The site on this target, a transcription elongation factor GreA/GreB C-terminal domain-containing protein from Eubacteriales, posed a mixed chemical problem. Hydrophobic side chains lay among acidic residues and loops with exposed backbone, so a binder had to cover nonpolar surface while satisfying the polar groups beside it.

Target sequence: MSFLISHENCRRLHEQITAITACATALEKENKRLDEELSYLTGVYLPQIKKLLAEAECDDAHGMAVPQAVIGSDVNVTDMDTDEEFHFRIVSSATFELEGDDVTFSSPIGKALMMRKVGDIVEFNAPIGTIRYKIVSITLNSDIDFTNHKSVQTV

Starting 68-residue minibinder: SEEEREELRRLARKAYLIAAKGGDPPAREIASIVDRSSSREDAIATARERFGDAPTGRARSILEEIEQ

In silico complex, binder last:
């Protein structure tokens, strides 16, 4: 069953593909290794975004909702143990001075959320035990700037 | 006391959740300090020794939680 993604969010996701590809291509031209983060983006994330776009239809009926937690998305969760609600925005490590709701996609919380769907119960381990969140909603409301990625820019 | 131990466990949980957002390695160390401490006062003293004045970012957020 295909998911409807707004025309704007279809364009945003296509732009992510272009930006990530450009970053990786630039490093290859300089004969540099991909760092761990860019390796994840090219090897794991990018194929999943391409599949998501191939299976979706661009249509504005569902507003800014997206079917899976992508980079830049706003994810609302409920803590299964405390019933508290949290909001996260998934960002890259290149983001200057993180805001309170920002989570990097490589952090324990970010890793647990990446590519998961509304209704999923996700887990990550902390020294105090396993933390369980239920994903309540996912929207994509902003672009993510990949041009500040350190591995692409030289001094 | 049992109530103080319960409060510290709740604070440690909050601290680890703040640190788990990533992007601030000192935040994880402060969360560990809270988790290992026997009192709120001890956690504050230890964190101040390690970070001195005015930490920023998530480390600051955690310190604000334990000082309440």
């Amino acid at each position: 069953m295909s998911f409807l993604i707004s025309h704007e969010n279809c364009r945003r996701l296509h732009e992510q593909i272009t930006a990530i590809t450009a970053c990786a291509t630039a490093l290859e031209k300089e004969n540099k290794r991909l760092d761990e983060e860019l390796s994840y983006l090219t090897g794991v994330y990018l194929p999943q975004i391409k599949k998501l776009l191939a299976e979706a239809e661009c249509d504005d009926a569902h507003g800014m909702a997206v079917p899976q937690a992508v980079i830049g998305s706003d994810v609302n969760v409920t803590d299964m143990d405390t019933d508290e609600e949290f909001h996260f925005r998934i960002v890259s490590s290149a983001t200057f001075e993180l805001e309170g709701d920002d989570v990097t996609f490589s952090s324990p919380i970010g890793k647990a959320l990446m590519m998961r769907k509304v209704g999923d119960i996700v887990e990550f381990n902390a020294p105090i035990g396993t933390i369980r969140y239920k994903i309540v909603s996912i929207t994509l409301n902003s672009d993510i700037d990949f041009t500040n990625h350190k591995s692409v820019q030289t001094v | 006391s049992e109530e103080e131990r319960e409060e510290l466990r709740r604070l440690a949980r909050k601290a680890y959740l703040i640190a788990a957002k990533g992007g601030d390695p000192p935040a994880r160390e402060i969360a560990s300090i809270v988790d290992r401490s026997s009192s709120r006062e001890d956690a504050i003293a230890t964190a101040r020794e390690r970070f001195g004045d005015a930490p920023t970012g998530r480390a600051r957020s955690i310190l604000e939680e334990i000082e309440q």

All structures and effects described here were computed, with each predicted complex assessed at its interface, and none was measured. Each candidate carried mutations in the binder and was compared with the parent sequence, the best design up to that point.

G22V replaced a loop glycine that grazed target Leu98, Thr104 and Ser107. Computed binding went down. No reliable binding arrangement emerged, and a branched side chain may have fitted poorly into the loop in this background.

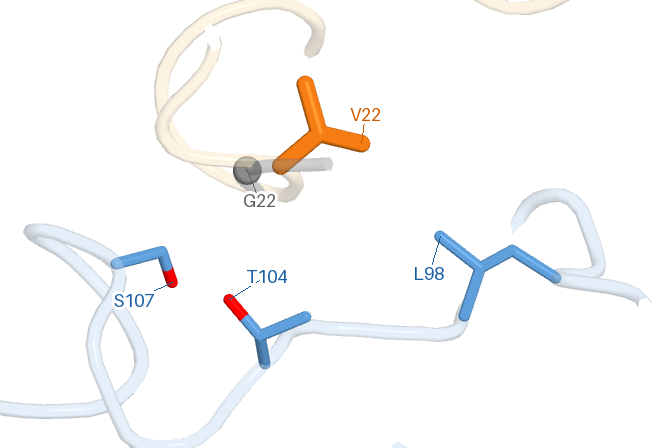
G22V near target Leu98, Thr104 and Ser107, with the old side chain in gray, the new one in orange and target residues in blue. Only one of the repeated predictions is pictured each time, with dashes for its possible hydrogen bonds; the text follows the consensus of the predictions, so the two can differ.

R13Y+Y16N altered the first helix, where Arg13 formed a salt bridge with target Asp79 and touched Ile128, and Tyr16 lay against target Pro127 and Ile128. The pair was predicted to destabilize the complex, and the binder's placement became uncertain. Loss of the charge pair was a plausible cause, although the two effects could not be separated.

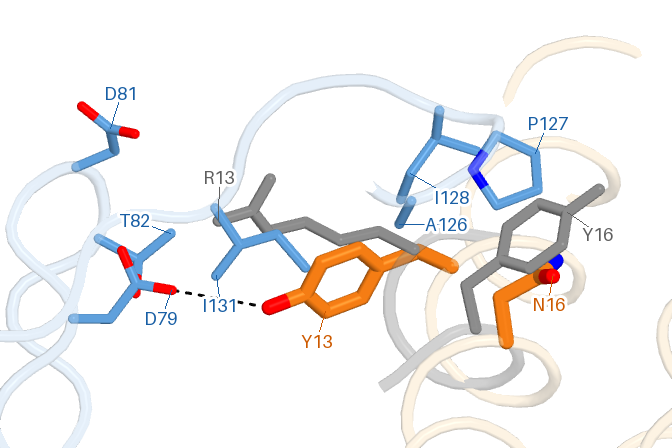
R13Y+Y16N with surrounding target residues, including Asp79, Pro127 and Ile128.

L17F enlarged a first-helix leucine resting on target Phe124 and Ile131. This candidate scored below the parent sequence and could not be positioned reliably. The rigid ring was perhaps too bulky for this hydrophobic patch.

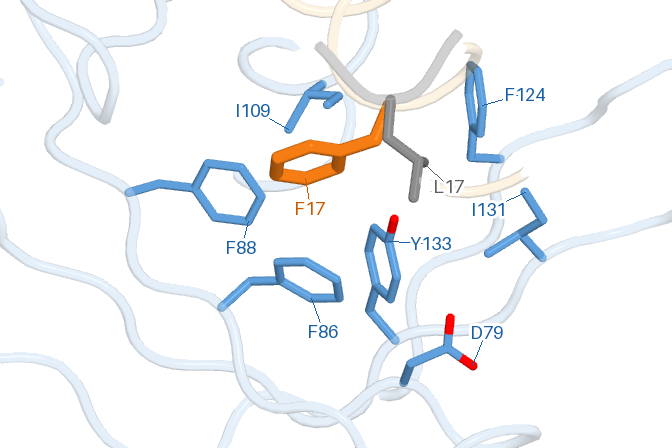
L17F among target residues including Phe86, Phe124 and Ile131.

G22H put an imidazole ring on the loop glycine beside target Leu98, Thr104 and Ser107. Predicted affinity decreased sharply. The model settled on no clear arrangement, possibly because the loop had little room for a ring.

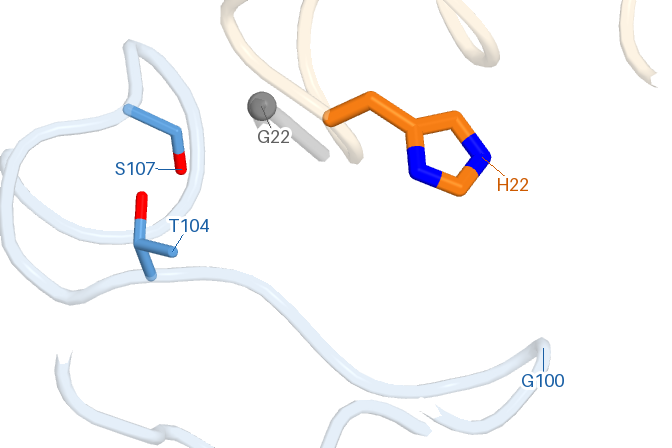
G22H beside target Gly100, Thr104 and Ser107.

A20T changed a first-helix alanine that contacted target Ile109 and Phe124 and hydrogen-bonded through its backbone to target Ser107 and Ile109. The mutation was expected to hurt greatly. Contacts could not be assigned, but branching so near the backbone probably obstructed the close approach those bonds required.

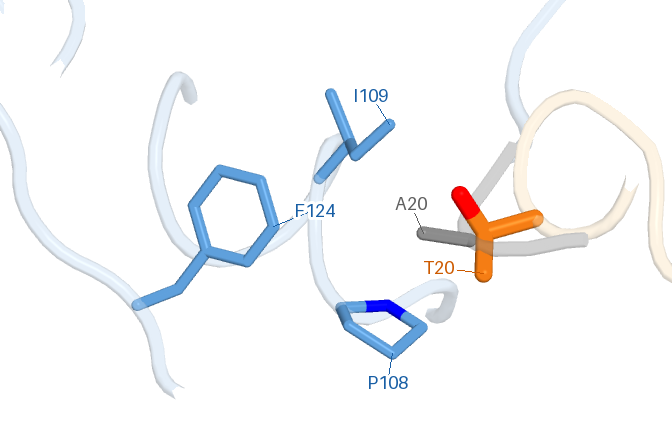
A20T facing target Pro108, Ile109 and Phe124.

R13K exchanged the arginine that contacted target Asp79 and Ile128 for another cation. Computed binding was essentially unchanged, and the parent sequence was retained. Lys13 kept both interactions, while binder Tyr16 traded target Ile128 for Ala126. Positive charge thus appeared to matter more than the group carrying it.

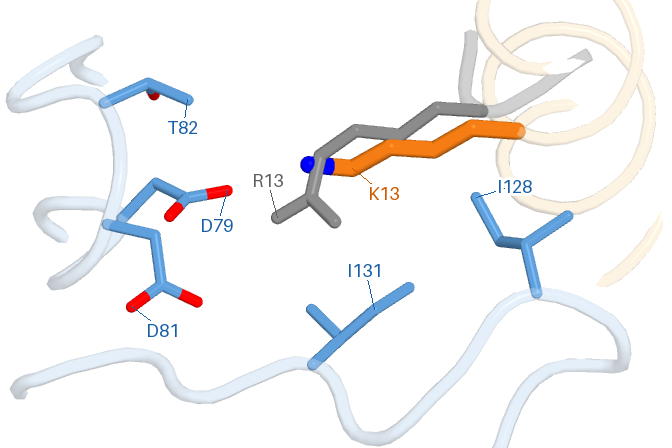
R13K with target residues including Asp79, Asp81 and Ile128.

R58I replaced a fourth-helix arginine that touched target Leu98 and hydrogen-bonded to the backbone of target Asp102. Predicted affinity decreased, and the binding geometry was unresolved. Isoleucine's side chain cannot donate a hydrogen bond and probably suited this acidic loop poorly.

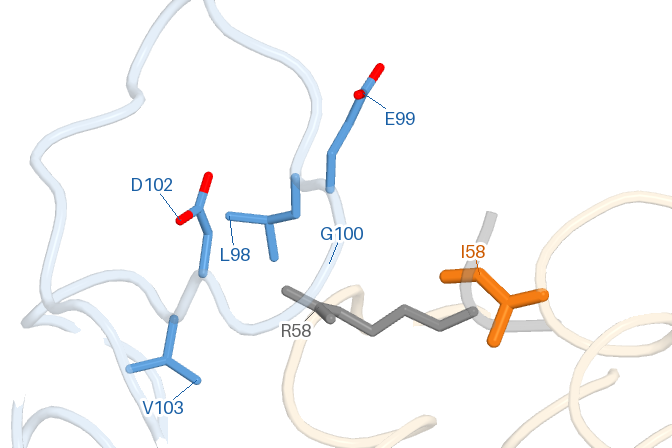
R58I near target residues including Leu98, Glu99 and Asp102.

A20P substituted the alanine that touched target Phe124 and bonded through its backbone to Ser107 and Ile109. It was predicted to destabilize the complex severely, leaving no dependable placement. Proline lacks an amide hydrogen and likely distorted the helix where its backbone met the target.

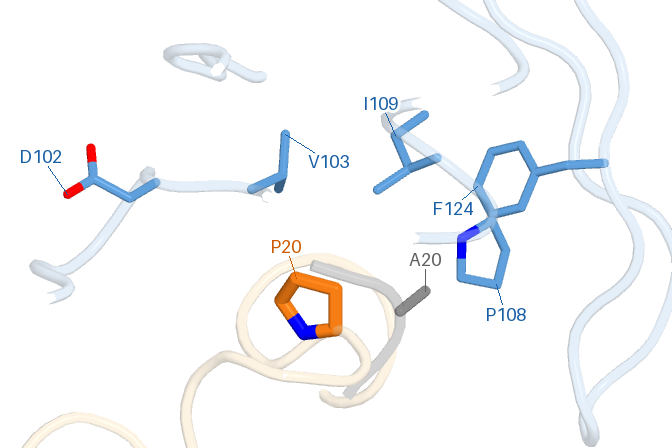
A20P with target residues including Pro108, Ile109 and Phe124.

L17I moved the branch point of the leucine lying on target Phe124 and Ile131. Computed binding went up, and this candidate became the parent sequence. Ile17 kept target Ile131 but left Phe124, and binder Tyr16 gained target Ala126. A subtle improvement in fit was possible, though the contacts did not clearly explain the gain.

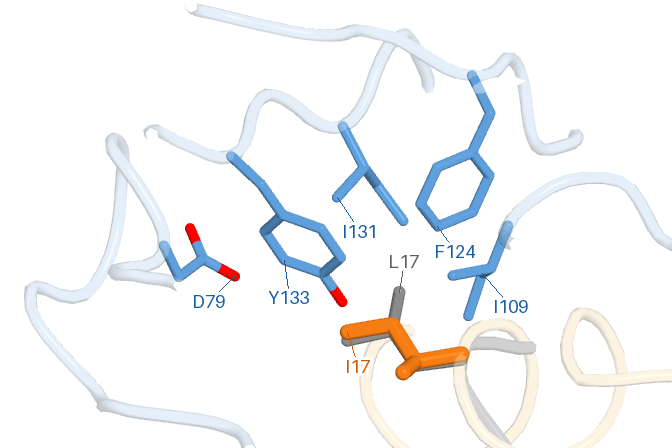
L17I among target residues including Ile109, Phe124 and Ile131.

A20I+G57A changed Ala20, which now met target Pro108 as well as Ser107, Ile109 and Phe124, and loop residue Gly57, which had no consistent target contact. The candidate scored far below the parent sequence and lacked a trustworthy geometry. Crowding at position 20 would agree with the threonine result, but G57A may have contributed.

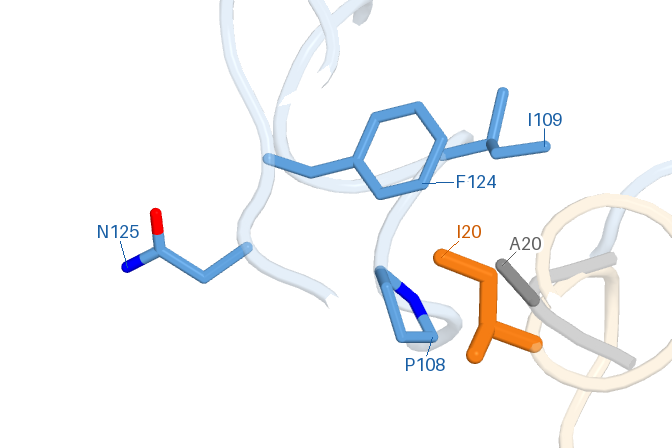
A20I laid onto the earlier design's pose, beside target Pro108, Ile109, Phe124 and Asn125.

G22V+G23Q+S61R combined three mutations. Gly22 brushed target Leu98, Thr104 and Ser107, neighbouring Gly23 brushed Leu98, and Ser61 in the fourth helix had no lasting partner. Computed binding fell steeply, with no settled placement. Replacing both glycines may have strained the loop in this background, but no individual cause was established.

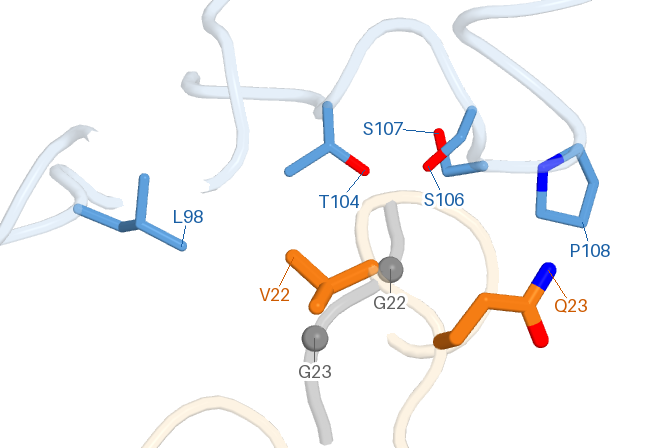
G22V and G23Q near target residues including Leu98, Ser106 and Ser107.

R13I+D35M removed two charges. Arg13 formed salt bridges with target Asp79 and Asp81 and touched Ile128 and Ile131, while Asp35 in the second helix skimmed target Pro127 and Ile128. The combination was expected to hurt substantially and gave no reliable interface. Leaving the target aspartates unpaired was a likely factor, with the share of D35M unknown.

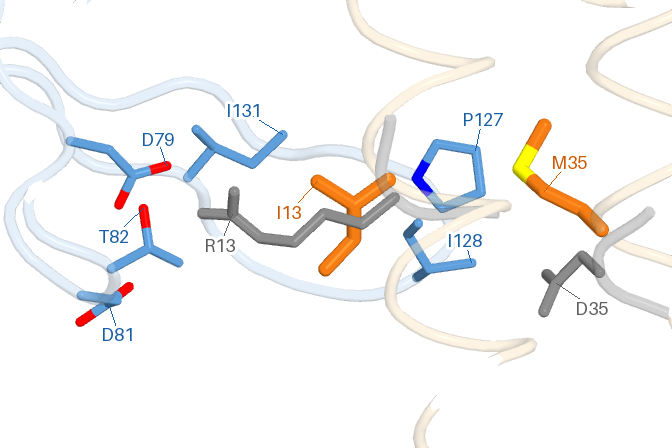
R13I+D35M with target residues including Asp79, Asp81, Pro127 and Ile128.

G23M+F51M+A59Y changed the glycine that grazed target Leu98, along with residues in the third and fourth helices that made no regular target contact. Predicted affinity decreased markedly. The binder's position was ambiguous and the contacts offered no explanation, although its own fold might have been disturbed.

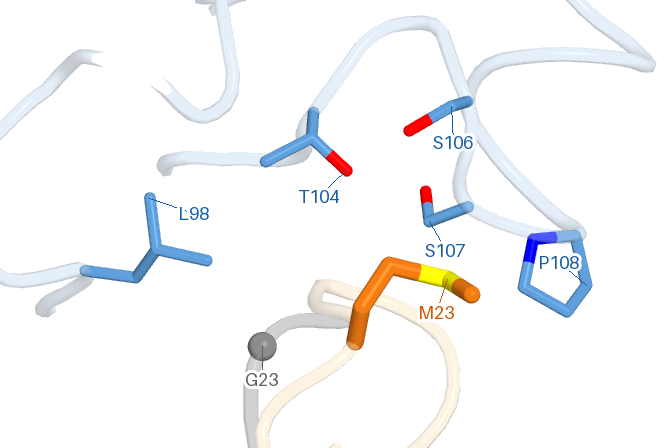
G23M near target residues including Leu98, Ser106 and Pro108.

Y16S+K21M+G22V altered the first helix and the following loop. Tyr16 covered target Ala126, Pro127 and Ile128, and Gly22 brushed target Leu98, Thr104 and Ser107. Lys21 touched target Phe88 and Val103, hydrogen-bonded to the Gly100 backbone, and used its own backbone to bond with Thr104 and Ser107. The set was predicted to stabilize the complex and was carried forward.

Ser16 touched target Ile128 and hydrogen-bonded to its backbone. Met21 lost the target Gly100 bond, kept the other interactions and added Asp101, while Val22 remained peripheral. Binder Ile17 shifted from target Ile131 to Phe86, and binder Ala31 and Asp35 settled against target Pro127 and Ile128, respectively. Removing the tyrosine ring may have let the second helix approach. No single mutation could be credited, and the earlier penalty of G22V may have been offset or relieved.

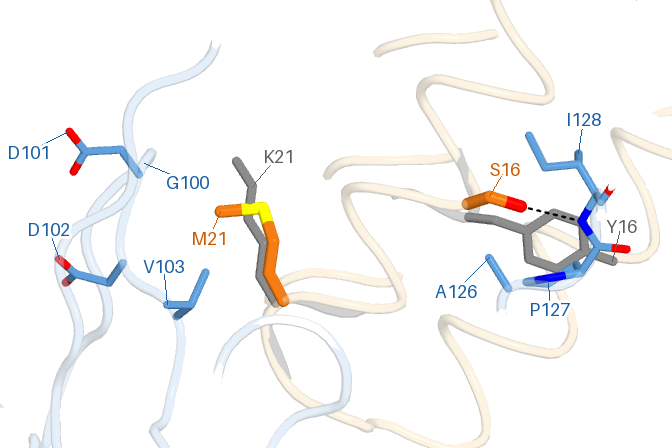
K21M and Y16S with target residues including Asp101, Val103, Pro127 and Ile128.

G23Q was then tested alone, on a glycine that now lightly contacted target Ser107 and Pro108. Predicted affinity increased, and the mutation joined the parent sequence. Gln23 lay against target Ser107 and hydrogen-bonded to the Ser106 backbone, probably giving the loop an additional anchor.

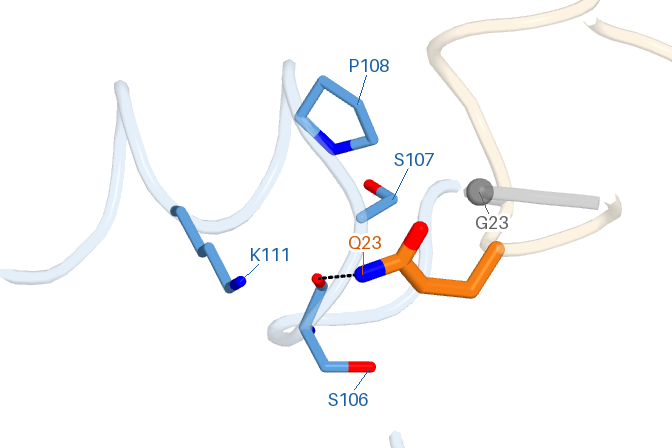
G23Q beside target Ser106, Ser107, Pro108 and Lys111.

R13Q neutralized the arginine that paired with target Asp79 and Asp81 and touched Thr82 and Ile128. This candidate scored below the parent sequence. Gln13 retained only target Ile128, and binder Arg58 lost its packing against target Gly100. A neutral amide apparently could not replace the salt bridges.

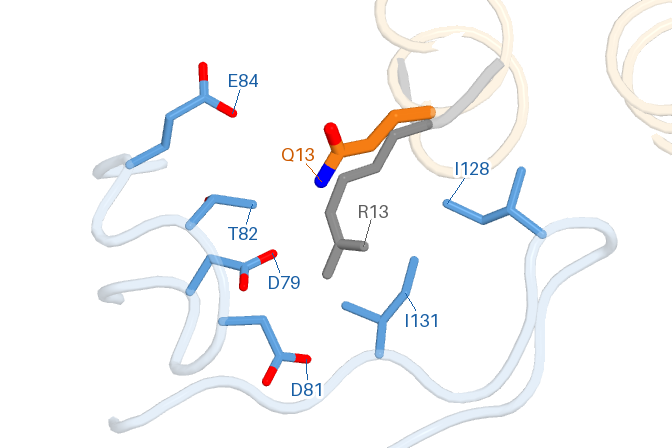
R13Q with target residues including Asp79, Asp81, Thr82 and Ile128.

A20S+S61R changed Ala20, still seated on target Pro108, Ile109 and Phe124 with backbone bonds to Ser107 and Ile109, and Ser61, still without a steady partner. The pair was expected to help and was adopted. Ser20 preserved all of alanine's interactions, presumably because it was small and unbranched. Arg61 hydrogen-bonded to the target Gly100 backbone, which binder Arg58 released. Added positive charge near the acidic loop may have contributed, but neither mutation was isolated.

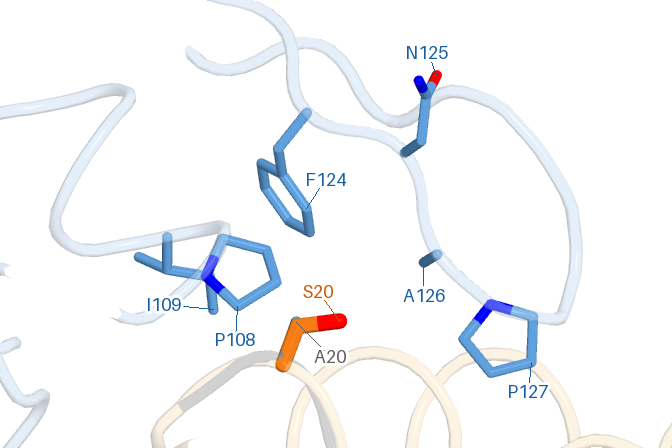
A20S among target residues including Pro108, Ile109 and Phe124.

R13A truncated the arginine that engaged target Asp79, Asp81, Thr82 and Ile128. Computed binding went down, so the parent sequence stood. Ala13 only grazed target Ile128, which again suggested a need for a long, cationic side chain.

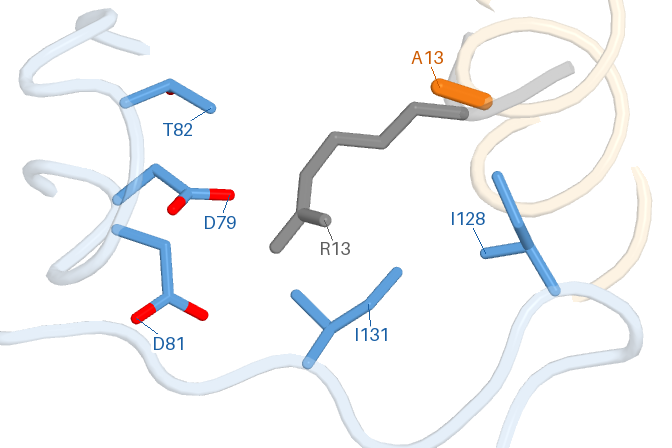
R13A with target residues including Asp79, Asp81 and Ile128.

The best design overall carried Y16S+L17I+A20S+K21M+G22V+G23Q+S61R. It scored far above the starting design, and its interface was predicted with confidence.

Final sequence: SEEEREELRRLARKASIIASMVQDPPAREIASIVDRSSSREDAIATARERFGDAPTGRARRILEEIEQ

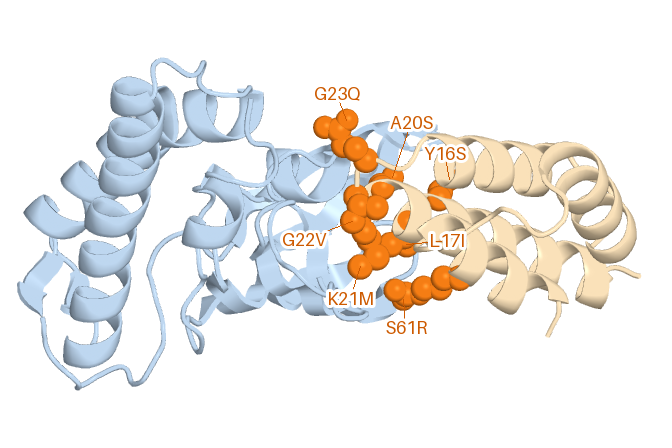
The whole final complex, with the target in pale blue, the binder in pale orange and side chains that differ from the start as orange spheres.

The predictions favored an interface centered on the binder's first helix. Position 13 called for arginine or lysine opposite target Asp79 and Asp81. Position 20 called for alanine or serine against target Pro108, Ile109 and Phe124, with the backbone of residues 20 and 21 bonding to target Thr104, Ser107 and Ile109. Aliphatic Ile17 and Met21 covered target Phe86, Phe88 and Val103, although only the isoleucine's benefit was isolated.

Around this core, the favored design bonded to exposed target backbone: Ser16 to Ile128, Gln23 to Ser106, Arg28 to Asn125, Arg58 to Glu99 and Asp102, and Arg61 to Gly100. Binder Arg28, Ala31 and Asp35 also covered target Pro127 and Ile128. The predictions disfavored neutral residues at position 13, branching or proline at 20, phenylalanine at 17, histidine at 22 and isoleucine at 58. Context also mattered, since G22V, G23Q and S61R scored poorly together in an earlier background yet all appeared in the best design.